Scientist: The target is a DNA gyrase inhibitor from Roseovarius: MSGEIKHVPHLRLAALDHQGPYPEIGRVFGELSTIFSARNQWPHASGLAAVYYDNPSQTPESELKSAAGIIVDATFDMPRDLREITLGGTRCAVWTLKGPYSGLPAAWNALYCDYLPSTGETPAELPPFEVYLNTPGEVPDEELITEICVPLG

The starting minibinder is: RLFKAKSPEEAREVARRLREILDEMDPDSLNAEKLRAFISALENSDGKGGRRAVRLIFWAMRFFAEELPEDERPNYRERILFILDDFASR

Modelled complex:
Amino acid sequence: MSGEIKHVPHLRLAALDHQGPYPEIGRVFGELSTIFSARNQWPHASGLAAVYYDNPSQTPESELKSAAGIIVDATFDMPRDLREITLGGTRCAVWTLKGPYSGLPAAWNALYCDYLPSTGETPAELPPFEVYLNTPGEVPDEELITEICVPLG
Amino acid sequence: RLFKAKSPEEAREVARRLREILDEMDPDSLNAEKLRAFISALENSDGKGGRRAVRLIFWAMRFFAEELPEDERPNYRERILFILDDFASR
């Protein structure tokens, strides 16, 4: 797939922080999802997103910071034990991966090492994020669609 | 589409199958508490959000199931994932 520059609309997340190796963020999504299930909050949800605060090549793996989030509508009453994160609302370099999540490392590399340099754009001082446009089981893995987003300055 | 949480009735059928697993678990365990929350969310999906809520709940349950012990007997991880995959293939 290829990249594009576009305005990404505001996304409102109900989130929990993760510290540690990025592939282990699934545990935090699990905890967040248990909360939404216990509180009957899924009607407010429209998707999942992940936010990444640290560069893995420059930060020890045990110190990497990220957040797992559920995208929620404007009427969602944010509980005090979840963190509200606002993403988007700005121009982003967006790389779309069609395929299994195992392709995400290569997609991030293509975005930072190939696409962004080709555009002359500079990343903003805002965290990059992933938005999952469909879900496993909804489609086969080869049809999964993930947008990886870098806000621009 | 391979996975479709097509209706609240289908979500309730999956919830019924998952309750059979729940009934075998230690009712005071953290994992039983978590599974019960997911089952309840499926059972309550009739009104708000409908199909989208059910779809997200099914996806979210995979995160929970992936954290269950792989070598546990009965193998609750494998049985839950089988139910999710079986329903998704319909």
């Amino acid at each position: 797939m290829s990249g594009e520059i576009k305005h990404v609309p505001h996304l409102r997340l109900a989130a929990l922080d993760h510290q540690g190796p990025y592939p282990e963020i699934g545990r935090v999504f699990g905890e967040l999802s248990t909360i939404f299930s216990a509180r009957n909050q899924w009607p407010h949800a429209s998707g999942l997103a992940a936010v990444y605060y640290d560069n893995p090549s420059q930060t020890p793996e045990s110190e990497l910071k990220s957040a797992a989030g559920i995208i929620v509508d404007a009427t969602f009453d944010m509980p005090r034990d979840l963190r509200e994160i606002t993403l988007g609302g700005t121009r982003c370099a967006v790389w779309t991966l069609k395929g299994p999540y195992s392709g995400l490392p290569a997609a991030w590399n293509a975005l930072y090492c190939d696409y962004l340099p080709s555009t002359g754009e500079t990343p903003a001082e805002l965290p990059p994020f992933e938005v999952y446009l469909n879900t496993p089981g909804e489609v086969p893995d080869e049809e999964l669609i993930t947008e990886i987003c870098v806000p621009l300055g | 589409r391979l996975f479709k949480a097509k209706s609240p009735e289908e979500a309730r059928e999956v919830a019924r199958r998952l309750r059979e697993i729940l009934d075998e678990m230690d009712p005071d365990s953290l994992n039983a508490e978590k599974l019960r929350a997911f089952i309840s969310a499926l059972e309550n999906s009739d009104g708000k959000g409908g199909r989208r809520a059910v779809r997200l709940i099914f996806w979210a349950m995979r995160f929970f199931a992936e954290e269950l012990p792989e070598d546990e007997r009965p193998n609750y991880r494998e049985r839950i994932l089988f139910i999710l995959d079986d329903f998704a293939s319909r």

Colleague: All structures and effects on binding here are computed judgments, not measurements.

Scientist: The first mutant swaps W to M at position 59 and E to Y at 67. Binder W59 touches target L48, Y132, T135 and P136, while E67 meets target R27. Is it preferred over the start?

Colleague: No, the start is predicted to bind far better and stays. No reliable pose emerges, so contacts cannot explain why.

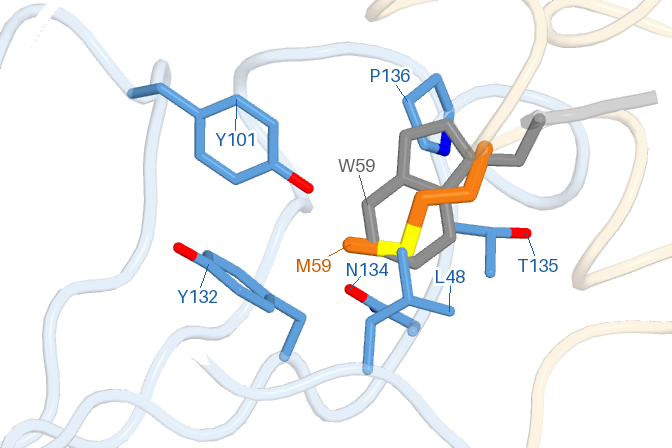
W to M at 59 near target L48 and Y132, with old side chains gray, new ones orange and target residues blue. Each close-up shows one of several predicted models, with close polar atoms joined by dashes; a bond that most other predictions lack is treated as absent in the text.

Scientist: Take F to A at position 3, A to I at 41 and L to I at 56. The originals touch target G137/E138, S37 and W42/A45/S46, respectively. Enhancing, neutral or detrimental?

Colleague: Strongly detrimental in the prediction, with no dependable pose. Isoleucine branches near the backbone and may fit these helical sites poorly.

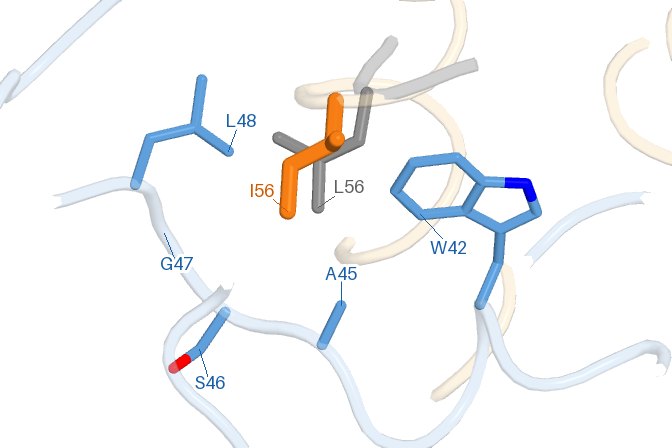
L to I at 56, with target W42, A45 and S46.

Scientist: Binder K34 touches target T34, and F63 rests against target G26, F29 and L48. With K to F at position 34 and F to S at 63, does it hold as well?

Colleague: No, its predicted hold is far weaker and its placement uncertain. Serine probably leaves a hydrophobic patch uncovered.

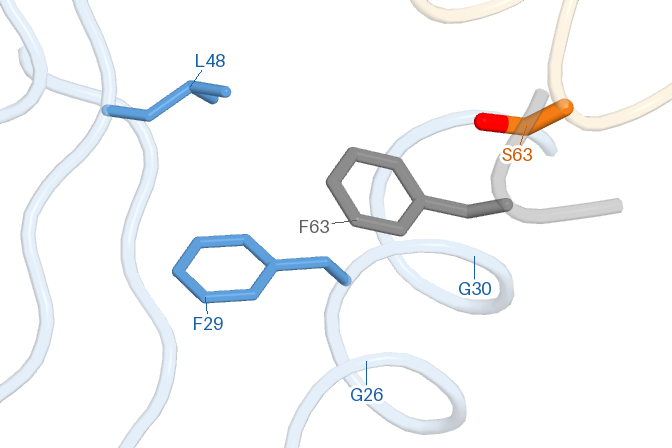
F to S at 63, with target F29 and L48.

Scientist: Is R to N at position 1 with F to V at 3 preferred? R1 grazes target E138 and V139, and F3 shares a backbone hydrogen bond with E138.

Colleague: No, predicted binding is similar, so the start stays. N1 has no stable contact, and V3 touches target N134 and E138 without that bond, which seems dispensable.

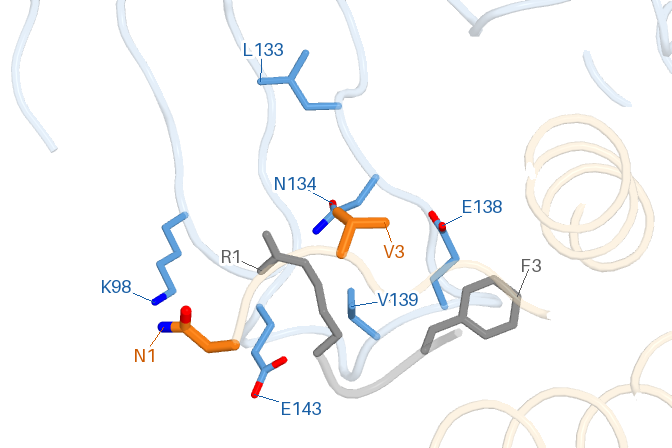
R to N at 1 and F to V at 3, with target N134 and E138.

Scientist: How would you classify F to L at position 3, beside target E138, with A to P at 37, against target S37 and A38?

Colleague: Detrimental to predicted binding, with no trustworthy pose. Proline may disrupt the binder's second helix.

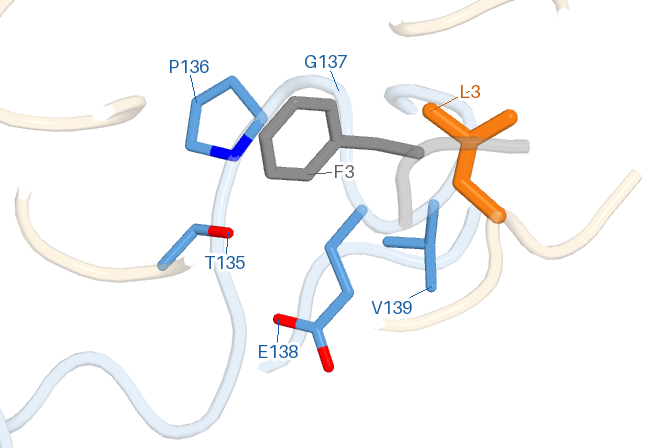
F to L at 3, overlaid on the earlier pose near target E138.

Scientist: Does the grip survive A to R at position 37, F to L at 63 and E to Q at 67? Their target partners include S37, F29 and R27, respectively.

Colleague: No, it is predicted to weaken greatly. Without a credible pose, the cause is unclear.

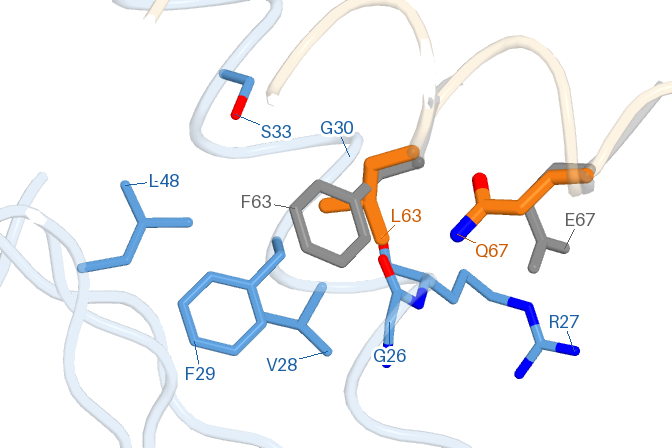
F to L at 63 and E to Q at 67, overlaid near target R27 and F29.

Scientist: Binder K48 brushes target P43, and R55 forms a salt bridge with target E138. Would K to Y at position 48 with R to N at 55 be preferred?

Colleague: No, the start is expected to bind far better. The pose is unresolved, but neutral asparagine cannot keep that bridge, a plausible cost.

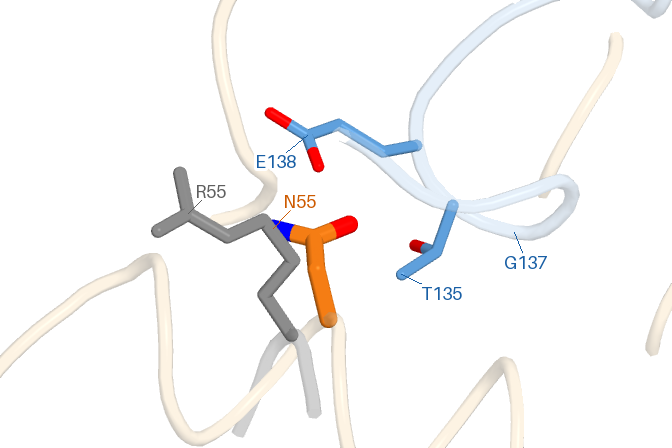
R to N at 55, with target E138.

Scientist: Classify A to G at position 37, W to M at 59 and A to G at 60. The originals touch target S37/A38, the patch around L48, and W42, respectively.

Colleague: Enhancing, by prediction, making this the best design so far. M59 touches target L48 and T135, G37 skims target S37, and G60 skims target G30 and S33. Less bulk may help the third helix settle. M59 also appears in the first mutant, so its companions evidently matter.

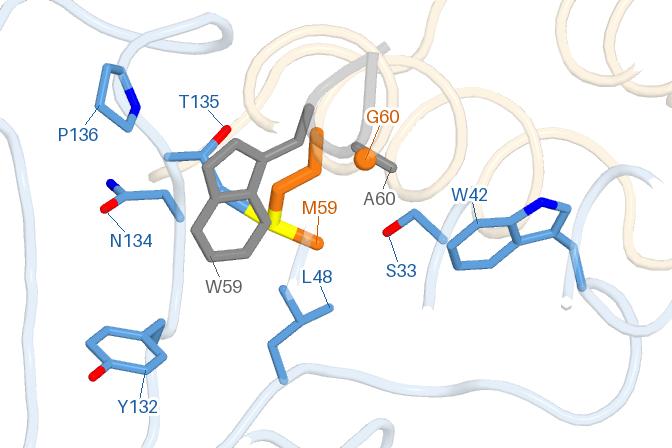
W to M at 59 and A to G at 60, with target W42 and L48.

Scientist: Does that design hold as well with L to R at position 2 and A to Q at 53? L2 now has no lasting contact, and A53 grazes target W42.

Colleague: Yes, even better as modelled, and both swaps carry forward. Q53 lies against target W42 and P43 while R2 stays free, suggesting that added packing helps.

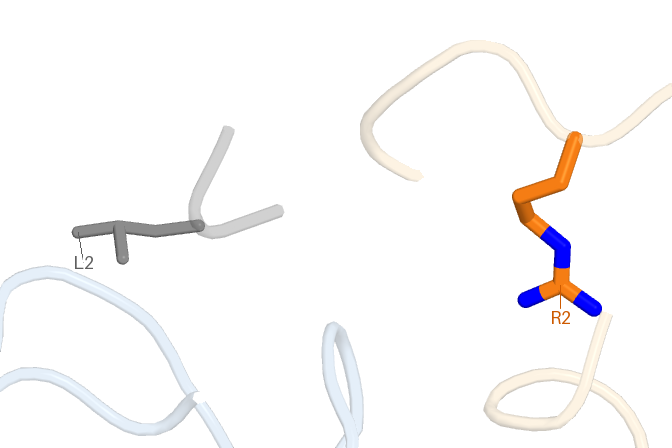
L to R at 2, with no target residue close enough to draw.

Scientist: Is K to E at position 6 with G to A at 60 preferred? K6 brushes target G137, and G60 lightly meets target G30 and S33.

Colleague: No, the best design so far has much better predicted binding. The mutant lacks a convincing pose. Alanine may crowd the interface, or glutamate may repel target E138.

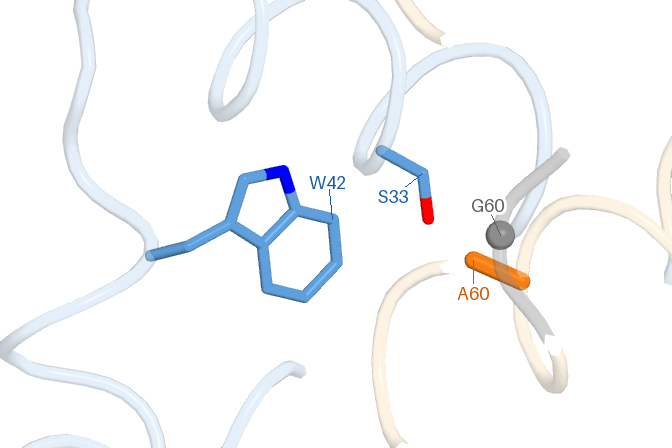
G to A at 60, with target S33 and W42.

Scientist: Binder G37 skims target S37, and Q53 touches target W42 and P43. What is the effect of G to A at position 37 with Q to V at 53?

Colleague: Predicted affinity improves, giving a new best design so far. A37 regains target S37 and A38, and V53 keeps W42. Alanine probably steadies the helix, while nonpolar valine may suit the tryptophan ring.

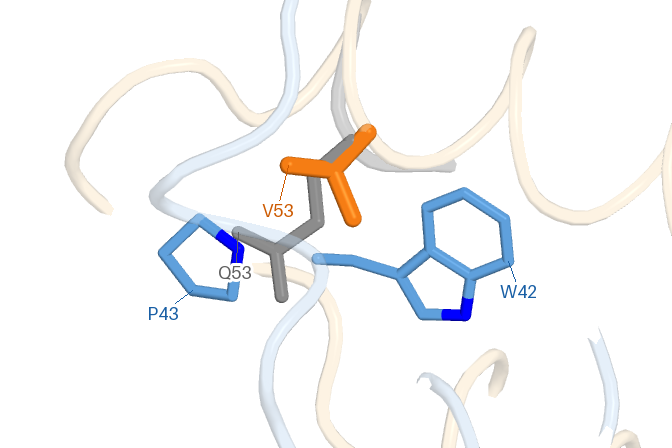
Q to V at 53, with target W42 and P43.

Scientist: Does it hold as well after R to H at position 2 and R to S at 52? R2 now grazes target E138 and V139. R52 touches target S46 and hydrogen-bonds to the target backbone at P43 and A45.

Colleague: No, less well by prediction. Neither replacement keeps a stable contact, and serine is probably too short to reach that backbone.

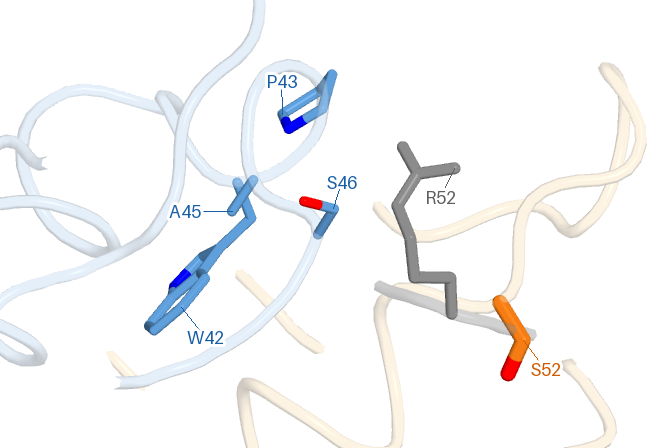
R to S at 52, with target P43 and A45.

Scientist: Would you favor K to N at position 34, L to T at 56 and A to Y at 88? The originals touch target T34, W42/A45/S46/G47 and G137, respectively.

Colleague: No, computed binding is far worse. N34 keeps target T34 and Y88 adds target E138, but T56 retains only W42. Binder R52 also loses target P43. These losses seem to outweigh new hydrogen bonds from binder R55 and R62 to the target backbone.

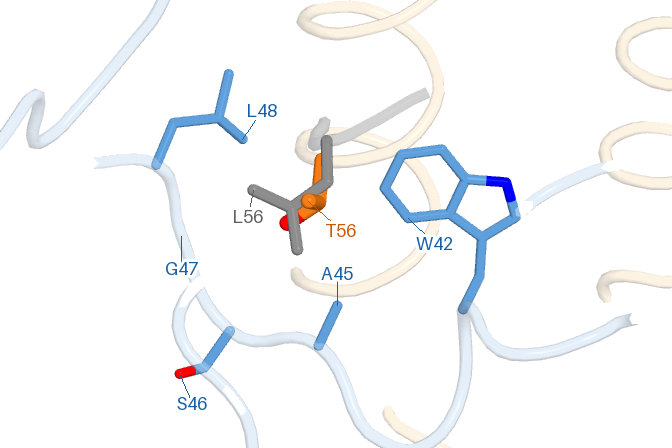
L to T at 56, with target W42, A45 and S46.

Scientist: Classify F to L at position 38 with F to M at 63. These rings cover target S33/T34/S37 and G26/F29/L48, respectively.

Colleague: Highly detrimental to modelled affinity. L38 keeps only target S33, and M63 trades target F29 and L48 for G30 and P136. Broad rings probably fill these surfaces better, though neither swap is tested alone.

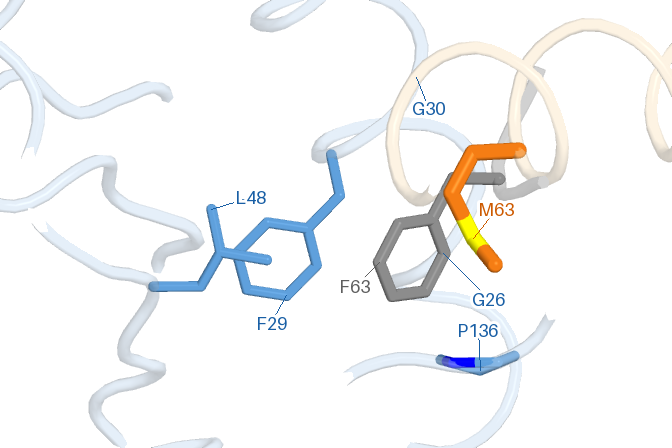
F to M at 63, with target F29, L48 and P136.

Scientist: Binder L30 has no regular partner, while R52 bonds to the target backbone. Does the hold survive L to P at position 30 and R to V at 52?

Colleague: No, it is predicted to be much weaker. Neither new residue engages steadily. Valine's side chain cannot hydrogen-bond, and proline may distort the second helix.

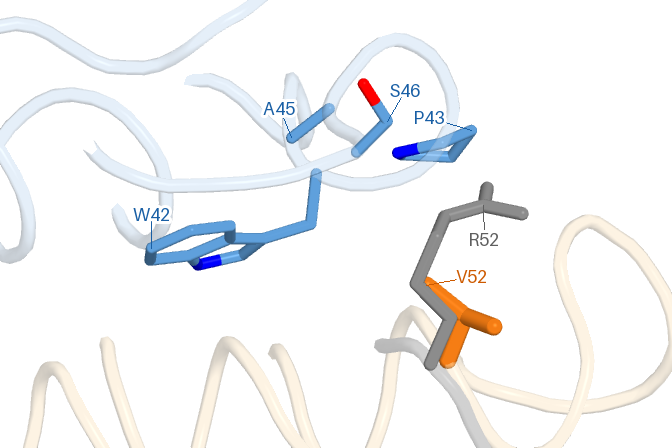
R to V at 52, with target P43 and A45.

Scientist: Is R to Y at position 1, K to S at 34 and R to I at 55 preferable? The originals meet target P140, T34 and E138, respectively.

Colleague: No, the best design so far should bind far better, by prediction. Placement is unreliable, and losing the salt bridge is again a possible cause.

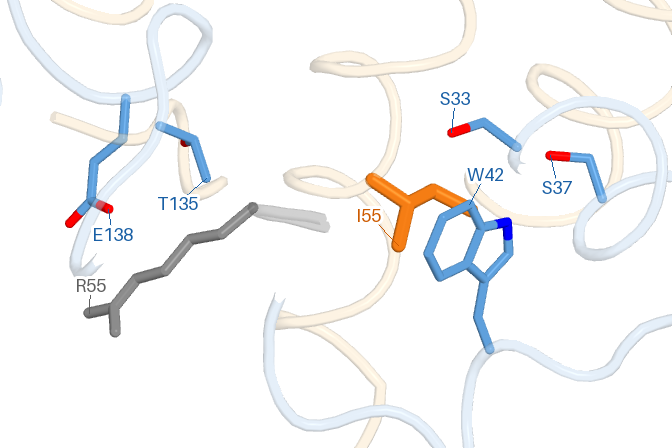
R to I at 55, overlaid on the earlier pose near target E138.

Scientist: Binder R62 touches target P136, and E67 touches target R27. Is R to M at position 62 with E to M at 67 enhancing, neutral or detrimental?

Colleague: Detrimental, as computed. Both methionines keep those partners, though binder R52 loses target S46. The contacts explain little, but the missing charges may matter.

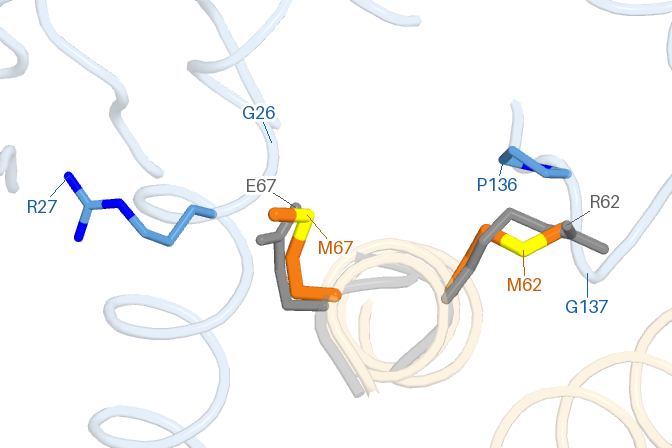
R to M at 62 and E to M at 67, with target R27 and P136.

Scientist: Which design is best overall?

Colleague: The one carrying R2, V53, M59 and G60, with a confidently modelled interface and far better predicted binding than the start: RRFKAKSPEEAREVARRLREILDEMDPDSLNAEKLRAFISALENSDGKGGRRVVRLIFMGMRFFAEELPEDERPNYRERILFILDDFASR

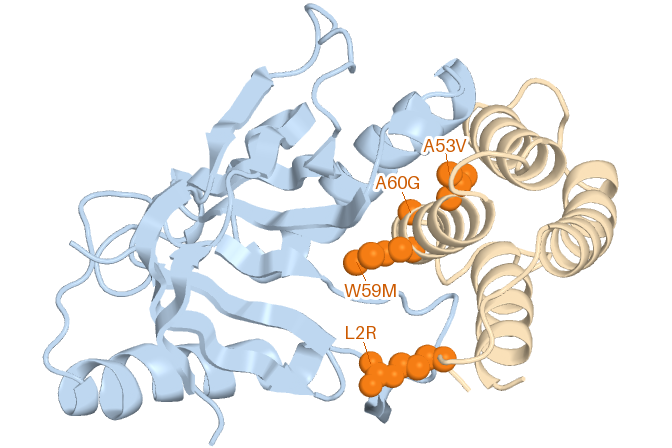
The final complex, with the target pale blue, the binder pale orange and changed side chains as orange spheres.

Scientist: What does this target want from a binder?

Colleague: The predictions favor a hydrophobic face on the binder's third helix: V53, L56 and I57 around target W42, flexible M59 against target L48 and Y132, and aromatic F63 against target F29, with tiny G60 between. On the second helix, they favor small A37 and aromatic F38 against target S37.

Around that core they favor charged side chains: R52 reaching the target backbone, R55 pairing with target E138, R62 beside target P136 and E67 beside target R27. Because the swaps come in groups, these individual roles are inferred. The predictions argue against helical prolines, replacing the rings at binder positions 38 and 63, branching near the backbone at 56, adding bulk at 60 and removing those charges.